An asparagine on a loop stands apart in an otherwise helical site on RevA, a fibronectin-binding protein from Borreliella. The binder is a nanobody, numbered sequentially along its chain rather than by an antibody scheme. Every structure and binding outcome here is computed, not measured.

Target sequence: MDSILSEISNFKNDTDDEKFKEYKNKINKLKERLKYVSNAELKEKITKLQGLFQDKLAAKLAALKLAKQTIEGLLDEDNAKQTIWKEAKLVGVTIKFRGSNASGKGEQMSKEAVEQIDKIIKFLEESTN

Starting nanobody, the first working design: QVQLVETGGGLVQPGGSLRLSCTASGFTFSSSLMTWYRQAPGKQRELVAVISASGSYTNYTDSVRGRFTISRDNTKNMVYLQMNSLKPEDTAVYYCNVYGNNSWGQGTQVTVSS

Computed backbone of the complex, before any changes:
Amino acid sequence: MDSILSEISNFKNDTDDEKFKEYKNKINKLKERLKYVSNAELKEKITKLQGLFQDKLAAKLAALKLAKQTIEGLLDEDNAKQTIWKEAKLVGVTIKFRGSNASGKGEQMSKEAVEQIDKIIKFLEESTN
Amino acid sequence: QVQLVETGGGLVQPGGSLRLSCTASGFTFSSSLMTWYRQAPGKQRELVAVISASGSYTNYTDSVRGRFTISRDNTKNMVYLQMNSLKPEDTAVYYCNVYGNNSWGQGTQVTVSS
Repeated sequence: MDSILSEISNFKNDTDDEKFKEYKNKINKLKERLKYVSNAELKEKITKLQGLFQDKLAAKLAALKLAKQTIEGLLDEDNAKQTIWKEAKLVGVTIKFRGSNASGKGEQMSKEAVEQIDKIIKFLEESTN
Repeated sequence: QVQLVETGGGLVQPGGSLRLSCTASGFTFSSSLMTWYRQAPGKQRELVAVISASGSYTNYTDSVRGRFTISRDNTKNMVYLQMNSLKPEDTAVYYCNVYGNNSWGQGTQVTVSS
């Protein structure tokens, strides 16, 4: 229990999305093993652990939404790629662009980045629920 | 049932300040990430600021960074938005919410006009 708490306390907004799924599963298994335990101290530790995980998950999801919002509407080709890269790094996301995007410039790159960020948001919401 | 009541809006001149308050109920406030959104006429609602349950993490949309400060008081189930150096572009209805909730309060109108 203490090692799980320590790992979750180190979660940041750039923590890989698969780690959130992994640790949700660890918490669920721990809750099942301790379901009928009458020890109030252990129950309080489980509640604290779950609360910390939810706080870290919500912070990650909020950061992804803010990154998406910053990327939306970028039209200036010179700055769009740099801004998208910066925002993606802050939230631990690698953005891949499809083929040529010469036409549409910053707007097209912004749409592609938003799509990829949305997929990660959906993954987190589905796999940690 | 989640209930959110926003107060503190008003009419202010450019460069002025306002402090918004939000009273929240119907969920475990002290374990929830809280948000402020705003919606200008004819525009989509946008995320403005977020604060983690403990208050240790805050973040802002770029247009308000350095001018707005989100805070919370878990003993009173309240979240605040201190808005300094207000600009006409900040004119909007402001809404608080708990992260992930799709229901909204009435909001509070902020109008920045000379």

## Variant 1

What does Ala53Ser + Ser54Lys do in CDR2, where Ala53 hydrogen-bonds through the backbone to target Asp55 and Ser54 grazes it?

Result: The pair is expected to reduce affinity sharply. No reliable binding mode emerges. Lysine could complement Asp55 in charge, but this turn may lack room for larger side chains.

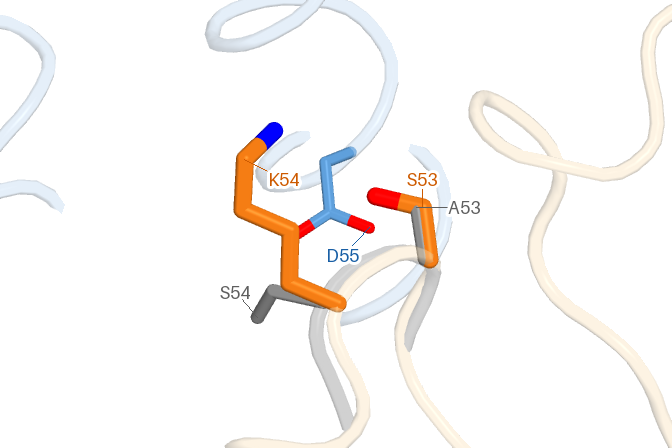
Ala53Ser + Ser54Lys overlaid on the earlier pose near Asp55, with old side chains gray, new ones orange and target residues blue. The close-ups each come from a single predicted structure, whose polar contacts are dashed; the text goes by what most predictions agree on, which may be fewer bonds.

## Variant 2

Leu33 in CDR1 rests on target Ala58 and Ala59, and Tyr99 in CDR3 on target Ala58, Leu61, Ala62 and Lys65. How does Leu33Arg + Tyr99Ile fare?

Result: A large loss of affinity is predicted, with no dependable placement. A charge against the alanines, or losing the flat ring, could spoil this mostly nonpolar contact.

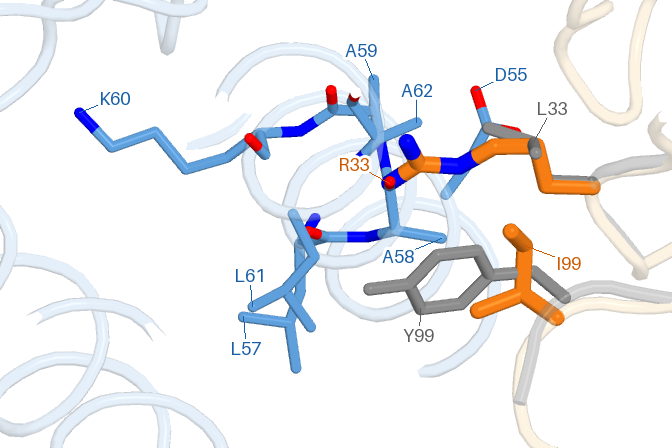
Leu33Arg + Tyr99Ile overlaid on the earlier pose near Ala58, Ala59, Leu61 and Ala62.

## Variant 3

What follows from Ser54Leu + Tyr99Arg, replacing the serine beside target Asp55 and the ring over target Leu61 and its neighbors?

Result: These substitutions are expected to reduce affinity, and the pose is uncertain. Both may be mismatched, with leucine beside a charge and arginine against nonpolar surface.

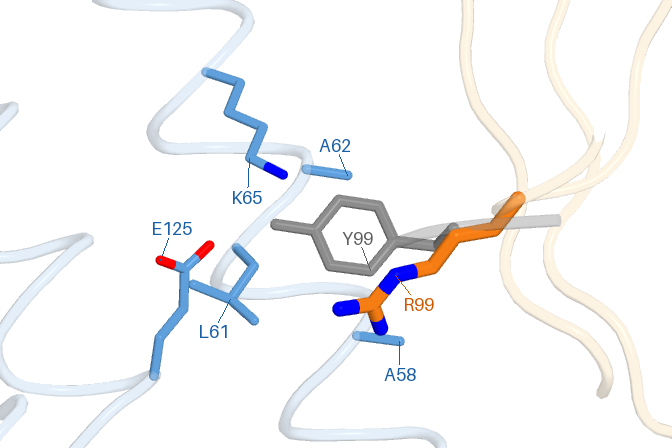
Tyr99Arg with Ala58, Leu61, Ala62, Lys65 and Glu125.

## Variant 4

In CDR2, Tyr57 hydrogen-bonds to target Asn13 and lies against it and Ala59, while Asn59 touches target Leu66. What about Tyr57Phe + Asn59His?

Result: Predicted affinity falls steeply, and no clear complex forms. Phenylalanine lacks the hydroxyl and histidine may fit poorly against Leu66, but their effects cannot be separated.

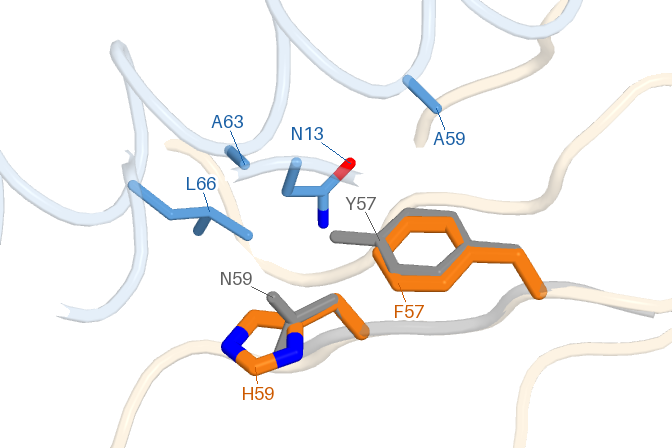
Tyr57Phe + Asn59His overlaid on the earlier pose near Asn13, Ala59, Ala63 and Leu66.

## Variant 5

How does Ser52Thr + Ala53Asp play out, given Ser52's light touch on target Asp55 and Ala53's backbone bond to it?

Result: A marked reduction in affinity is expected. The docking is unreliable, plausibly because the new aspartate repels Asp55.

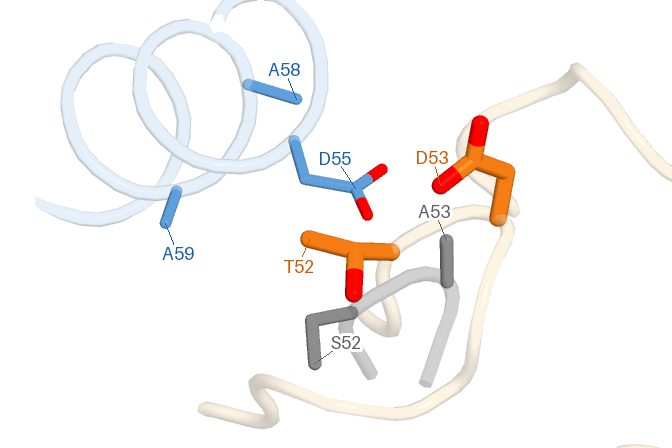
Ser52Thr + Ala53Asp with Asp55, Ala58 and Ala59.

## Variant 6

What happens with Ser52Arg + Asn59Met, where the original residues brush target Asp55 and rest on target Leu66, respectively?

Result: This variant is expected to reduce affinity greatly and finds no convincing pose. Both exchanges look chemically compatible, so the longer side chains may simply not fit.

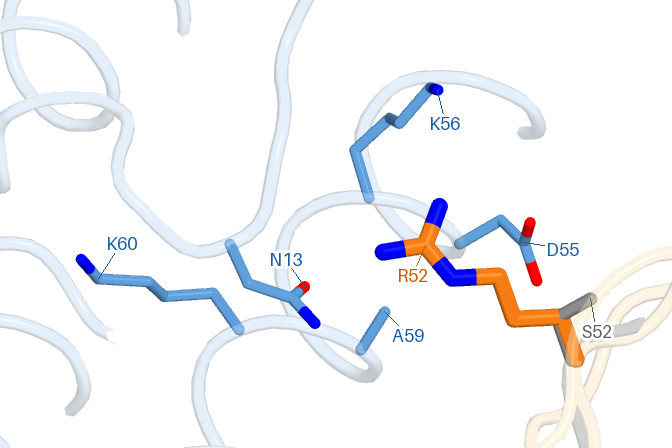
Ser52Arg overlaid on the earlier pose near Asn13, Asp55, Lys56, Ala59 and Lys60.

## Variant 7

In CDR3, Tyr99 covers target Ala58, Leu61, Ala62 and Lys65, while Gly100 makes no steady contact. What does Tyr99Phe + Gly100Arg bring?

Result: The pair is expected to enhance affinity greatly and becomes the working design. Phe99 keeps the contacts except Lys65. Arg100 lies against target Leu61 and Glu125, forming a salt bridge with the latter. Target Lys65 now hydrogen-bonds to framework Tyr37 and touches framework Leu47. Dropping the hydroxyl may let that lysine settle while arginine extends the interface, though neither substitution can be credited alone.

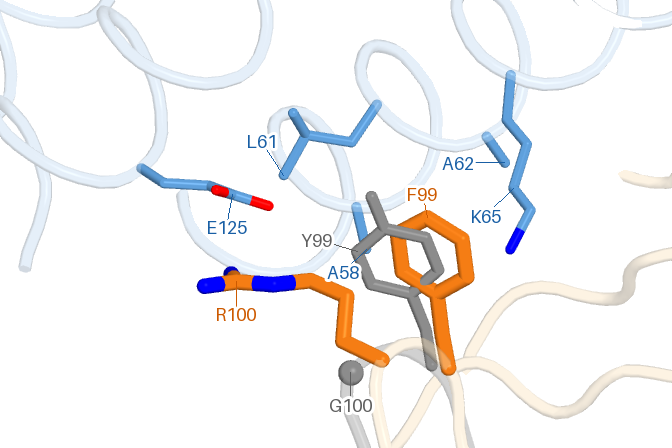
Tyr99Phe + Gly100Arg with Ala58, Leu61, Ala62, Lys65 and Glu125.

## Variant 8

What comes of Ala53Ser + Tyr57His, at the backbone link to target Asp55 and the ring touching target Asn13 and Ala59?

Result: Modelled affinity drops far below the working design's, with no trustworthy pose. Ala53Ser recurs from variant 1, suggesting that even an added hydroxyl is unwelcome, although it is never tested alone.

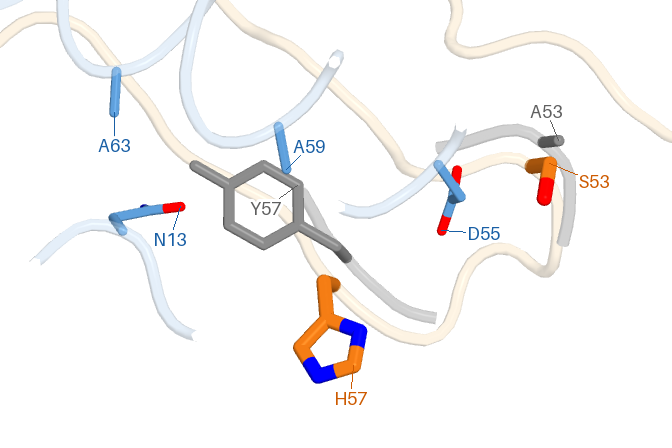
Ala53Ser + Tyr57His with Asn13, Asp55, Ala59 and Ala63.

## Variant 9

Ser52 skims target Asp55, and Phe99 sits on target Ala58, Leu61 and Ala62. What is the effect of Ser52His + Phe99Trp?

Result: Much weaker binding is predicted, and the nanobody's position is unresolved. Either larger side chain could crowd the helix.

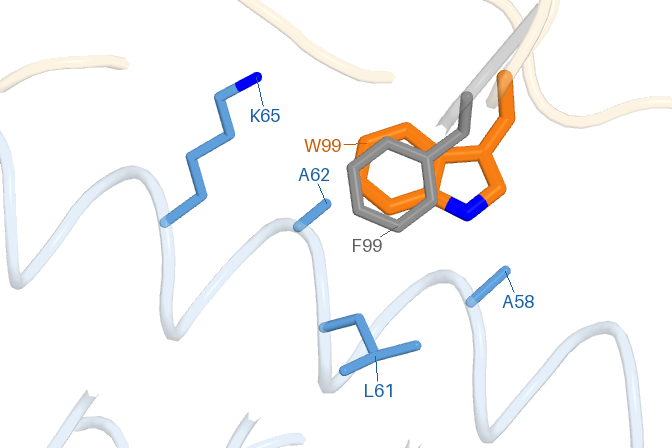
Phe99Trp with Ala58, Leu61, Ala62 and Lys65.

## Variant 10

How does Tyr57Arg + Phe99Tyr compare, changing the residue bonded to target Asn13 and the ring on target Ala58, Leu61 and Ala62?

Result: It is expected to reduce affinity substantially, leaving no settled pose. The restored hydroxyl might disturb target Lys65, but tyrosine is accommodated in the starting design, so Arg57 may contribute.

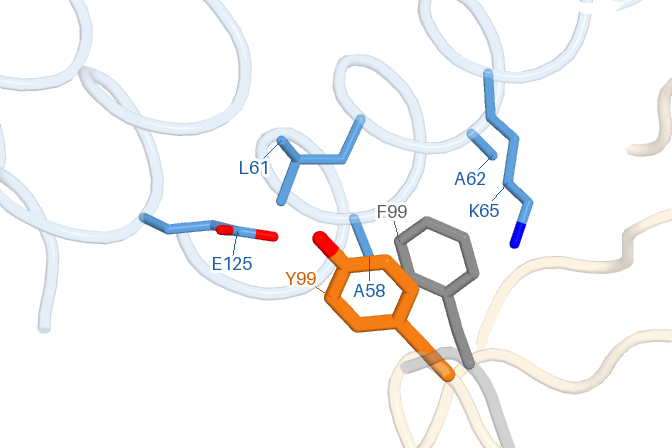
Phe99Tyr overlaid on the earlier pose near Ala58, Leu61, Ala62, Lys65 and Glu125.

## Variant 11

Tyr57 meets target Asn13 and Ala59, and Arg100 meets target Leu61 and Glu125. Where does Tyr57Arg + Arg100Glu lead?

Result: Expected affinity declines heavily, without a credible binding mode. Glutamate would turn attraction to Glu125 into repulsion, though Arg57 is again a possible cause.

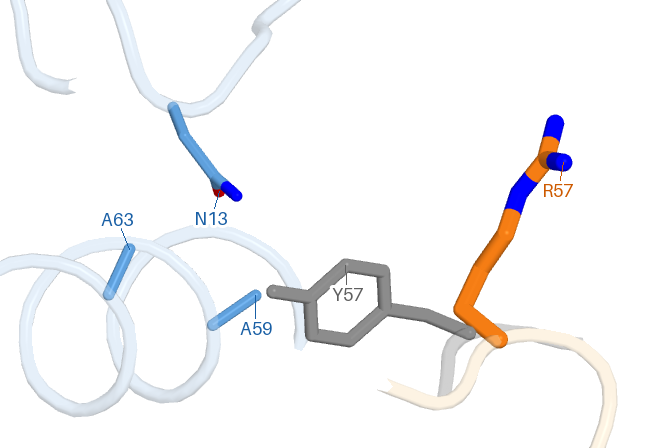
Tyr57Arg overlaid on the earlier pose near Asn13, Ala59 and Ala63.

## Variant 12

What does Val50Gln + Arg100His do, with CDR2's Val50 resting on target Ala62 and Arg100 paired with target Glu125?

Result: The prediction is a severe loss of affinity and an uncertain pose. Glutamine brings a polar group to a nonpolar contact, and the shorter, mostly neutral histidine probably cannot replace arginine.

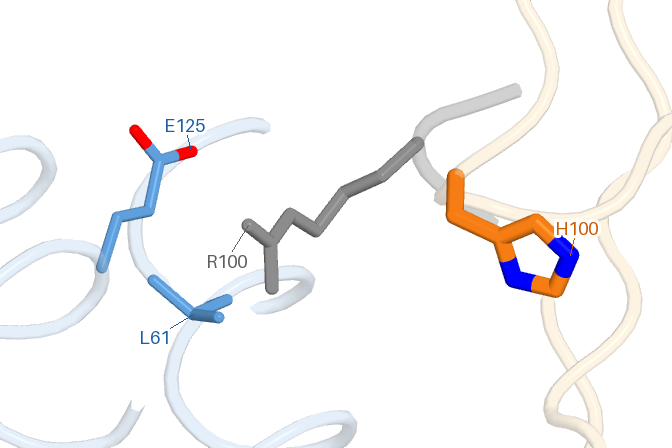
Arg100His with Leu61 and Glu125.

## Variant 13

Ser54 lies at the edge of target Asp55, and Phe99 against target Ala58, Leu61 and Ala62. How does Ser54Asn + Phe99Arg fare?

Result: Affinity is expected to fall considerably, and no firm placement appears. As in variant 3, a charge at 99 or extra bulk at 54 could be responsible.

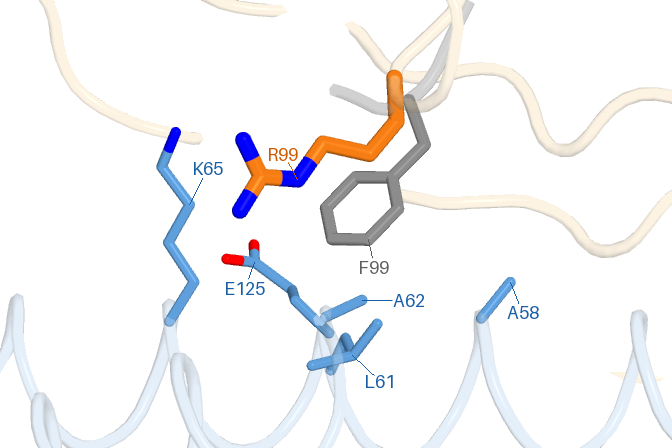
Phe99Arg with Ala58, Leu61, Ala62, Lys65 and Glu125.

## Variant 14

What about Ala53Tyr + Phe99Val, altering the residue bonded to target Asp55 and the one covering target Ala58, Leu61 and Ala62?

Result: Together they are expected to reduce affinity strongly. No reliable pose is found, perhaps because tyrosine overfills the turn or valine leaves the nonpolar patch exposed.

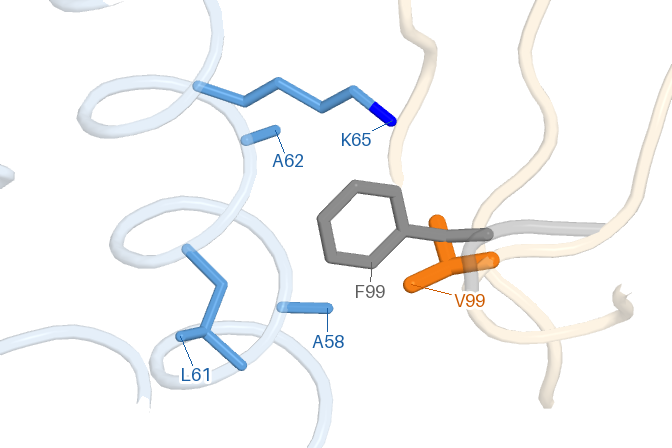
Phe99Val with Ala58, Leu61, Ala62 and Lys65.

## Variant 15

Ser52 only grazes target Asp55, whereas Tyr57 hydrogen-bonds to target Asn13 and touches Ala59. What follows from Ser52Pro + Tyr57Lys?

Result: This pair is expected to enhance affinity and is carried forward. Pro52 brushes target Asp55 and Ala59, and Lys57 has no steady contact. The binder's Ser54 now presses against Asp55, hydrogen-bonding through both backbone and side chain. Proline may stiffen the loop in a suitable shape, but its effect is not isolated. The contacts do not explain why lysine is tolerated when the arginine variants fare poorly.

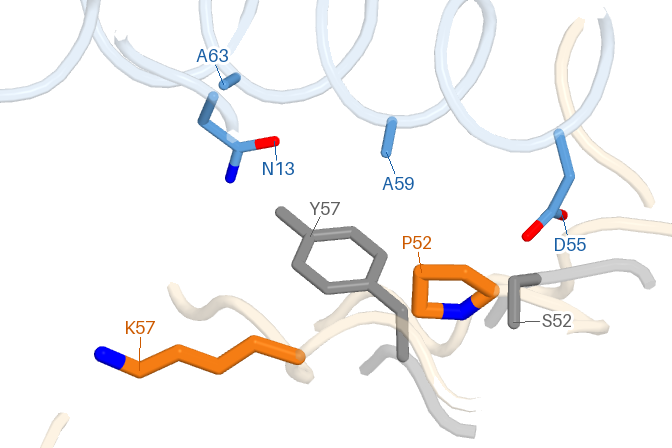
Ser52Pro + Tyr57Lys with Asn13, Asp55, Ala59 and Ala63.

## What the target wants

The best design carries Ser52Pro + Tyr57Lys + Tyr99Phe + Gly100Arg, with a confidently modelled interface and far stronger predicted binding than the start.

Final sequence: QVQLVETGGGLVQPGGSLRLSCTASGFTFSSSLMTWYRQAPGKQRELVAVIPASGSKTNYTDSVRGRFTISRDNTKNMVYLQMNSLKPEDTAVYYCNVFRNNSWGQGTQVTVSS

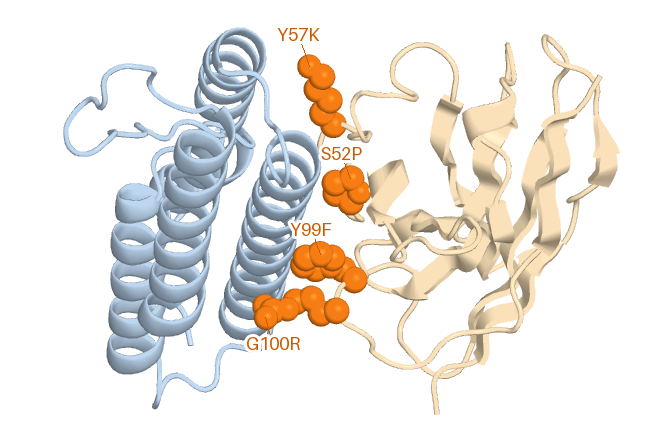
The final complex, with the target pale blue, the binder pale orange and side chains differing from the start as orange spheres.

The predictions favor nonpolar cover for target Ala58, Ala59, Leu61 and Ala62, supplied by the binder's Leu33, Val50 and Phe99. At target Asp55 they favor small residues, Ala53 and Ser54, hydrogen-bonding from a loop containing Pro52. The binder's bond to target Asn13 appears dispensable in that setting.

The framework contributes too. Tyr37 hydrogen-bonds to target Lys65, Leu47 lies against target Lys65 and Leu66 with a backbone bond to Gln69, and Asp62 pairs with target Lys86 despite nearby Glu87. In CDR2, Ser56 bonds to target Lys56 and Asn59 touches target Leu66. Arginine is the favored residue tried at binder position 100, although its salt bridge to Glu125 is not among the final design's steady contacts.

Since every substitution comes with a partner, the cautions are inferences. The predictions disfavor charged or polar groups on the nonpolar patch, aliphatic residues or tryptophan at binder position 99, bulky side chains at 52 to 54, and acids facing target Asp55 or Glu125.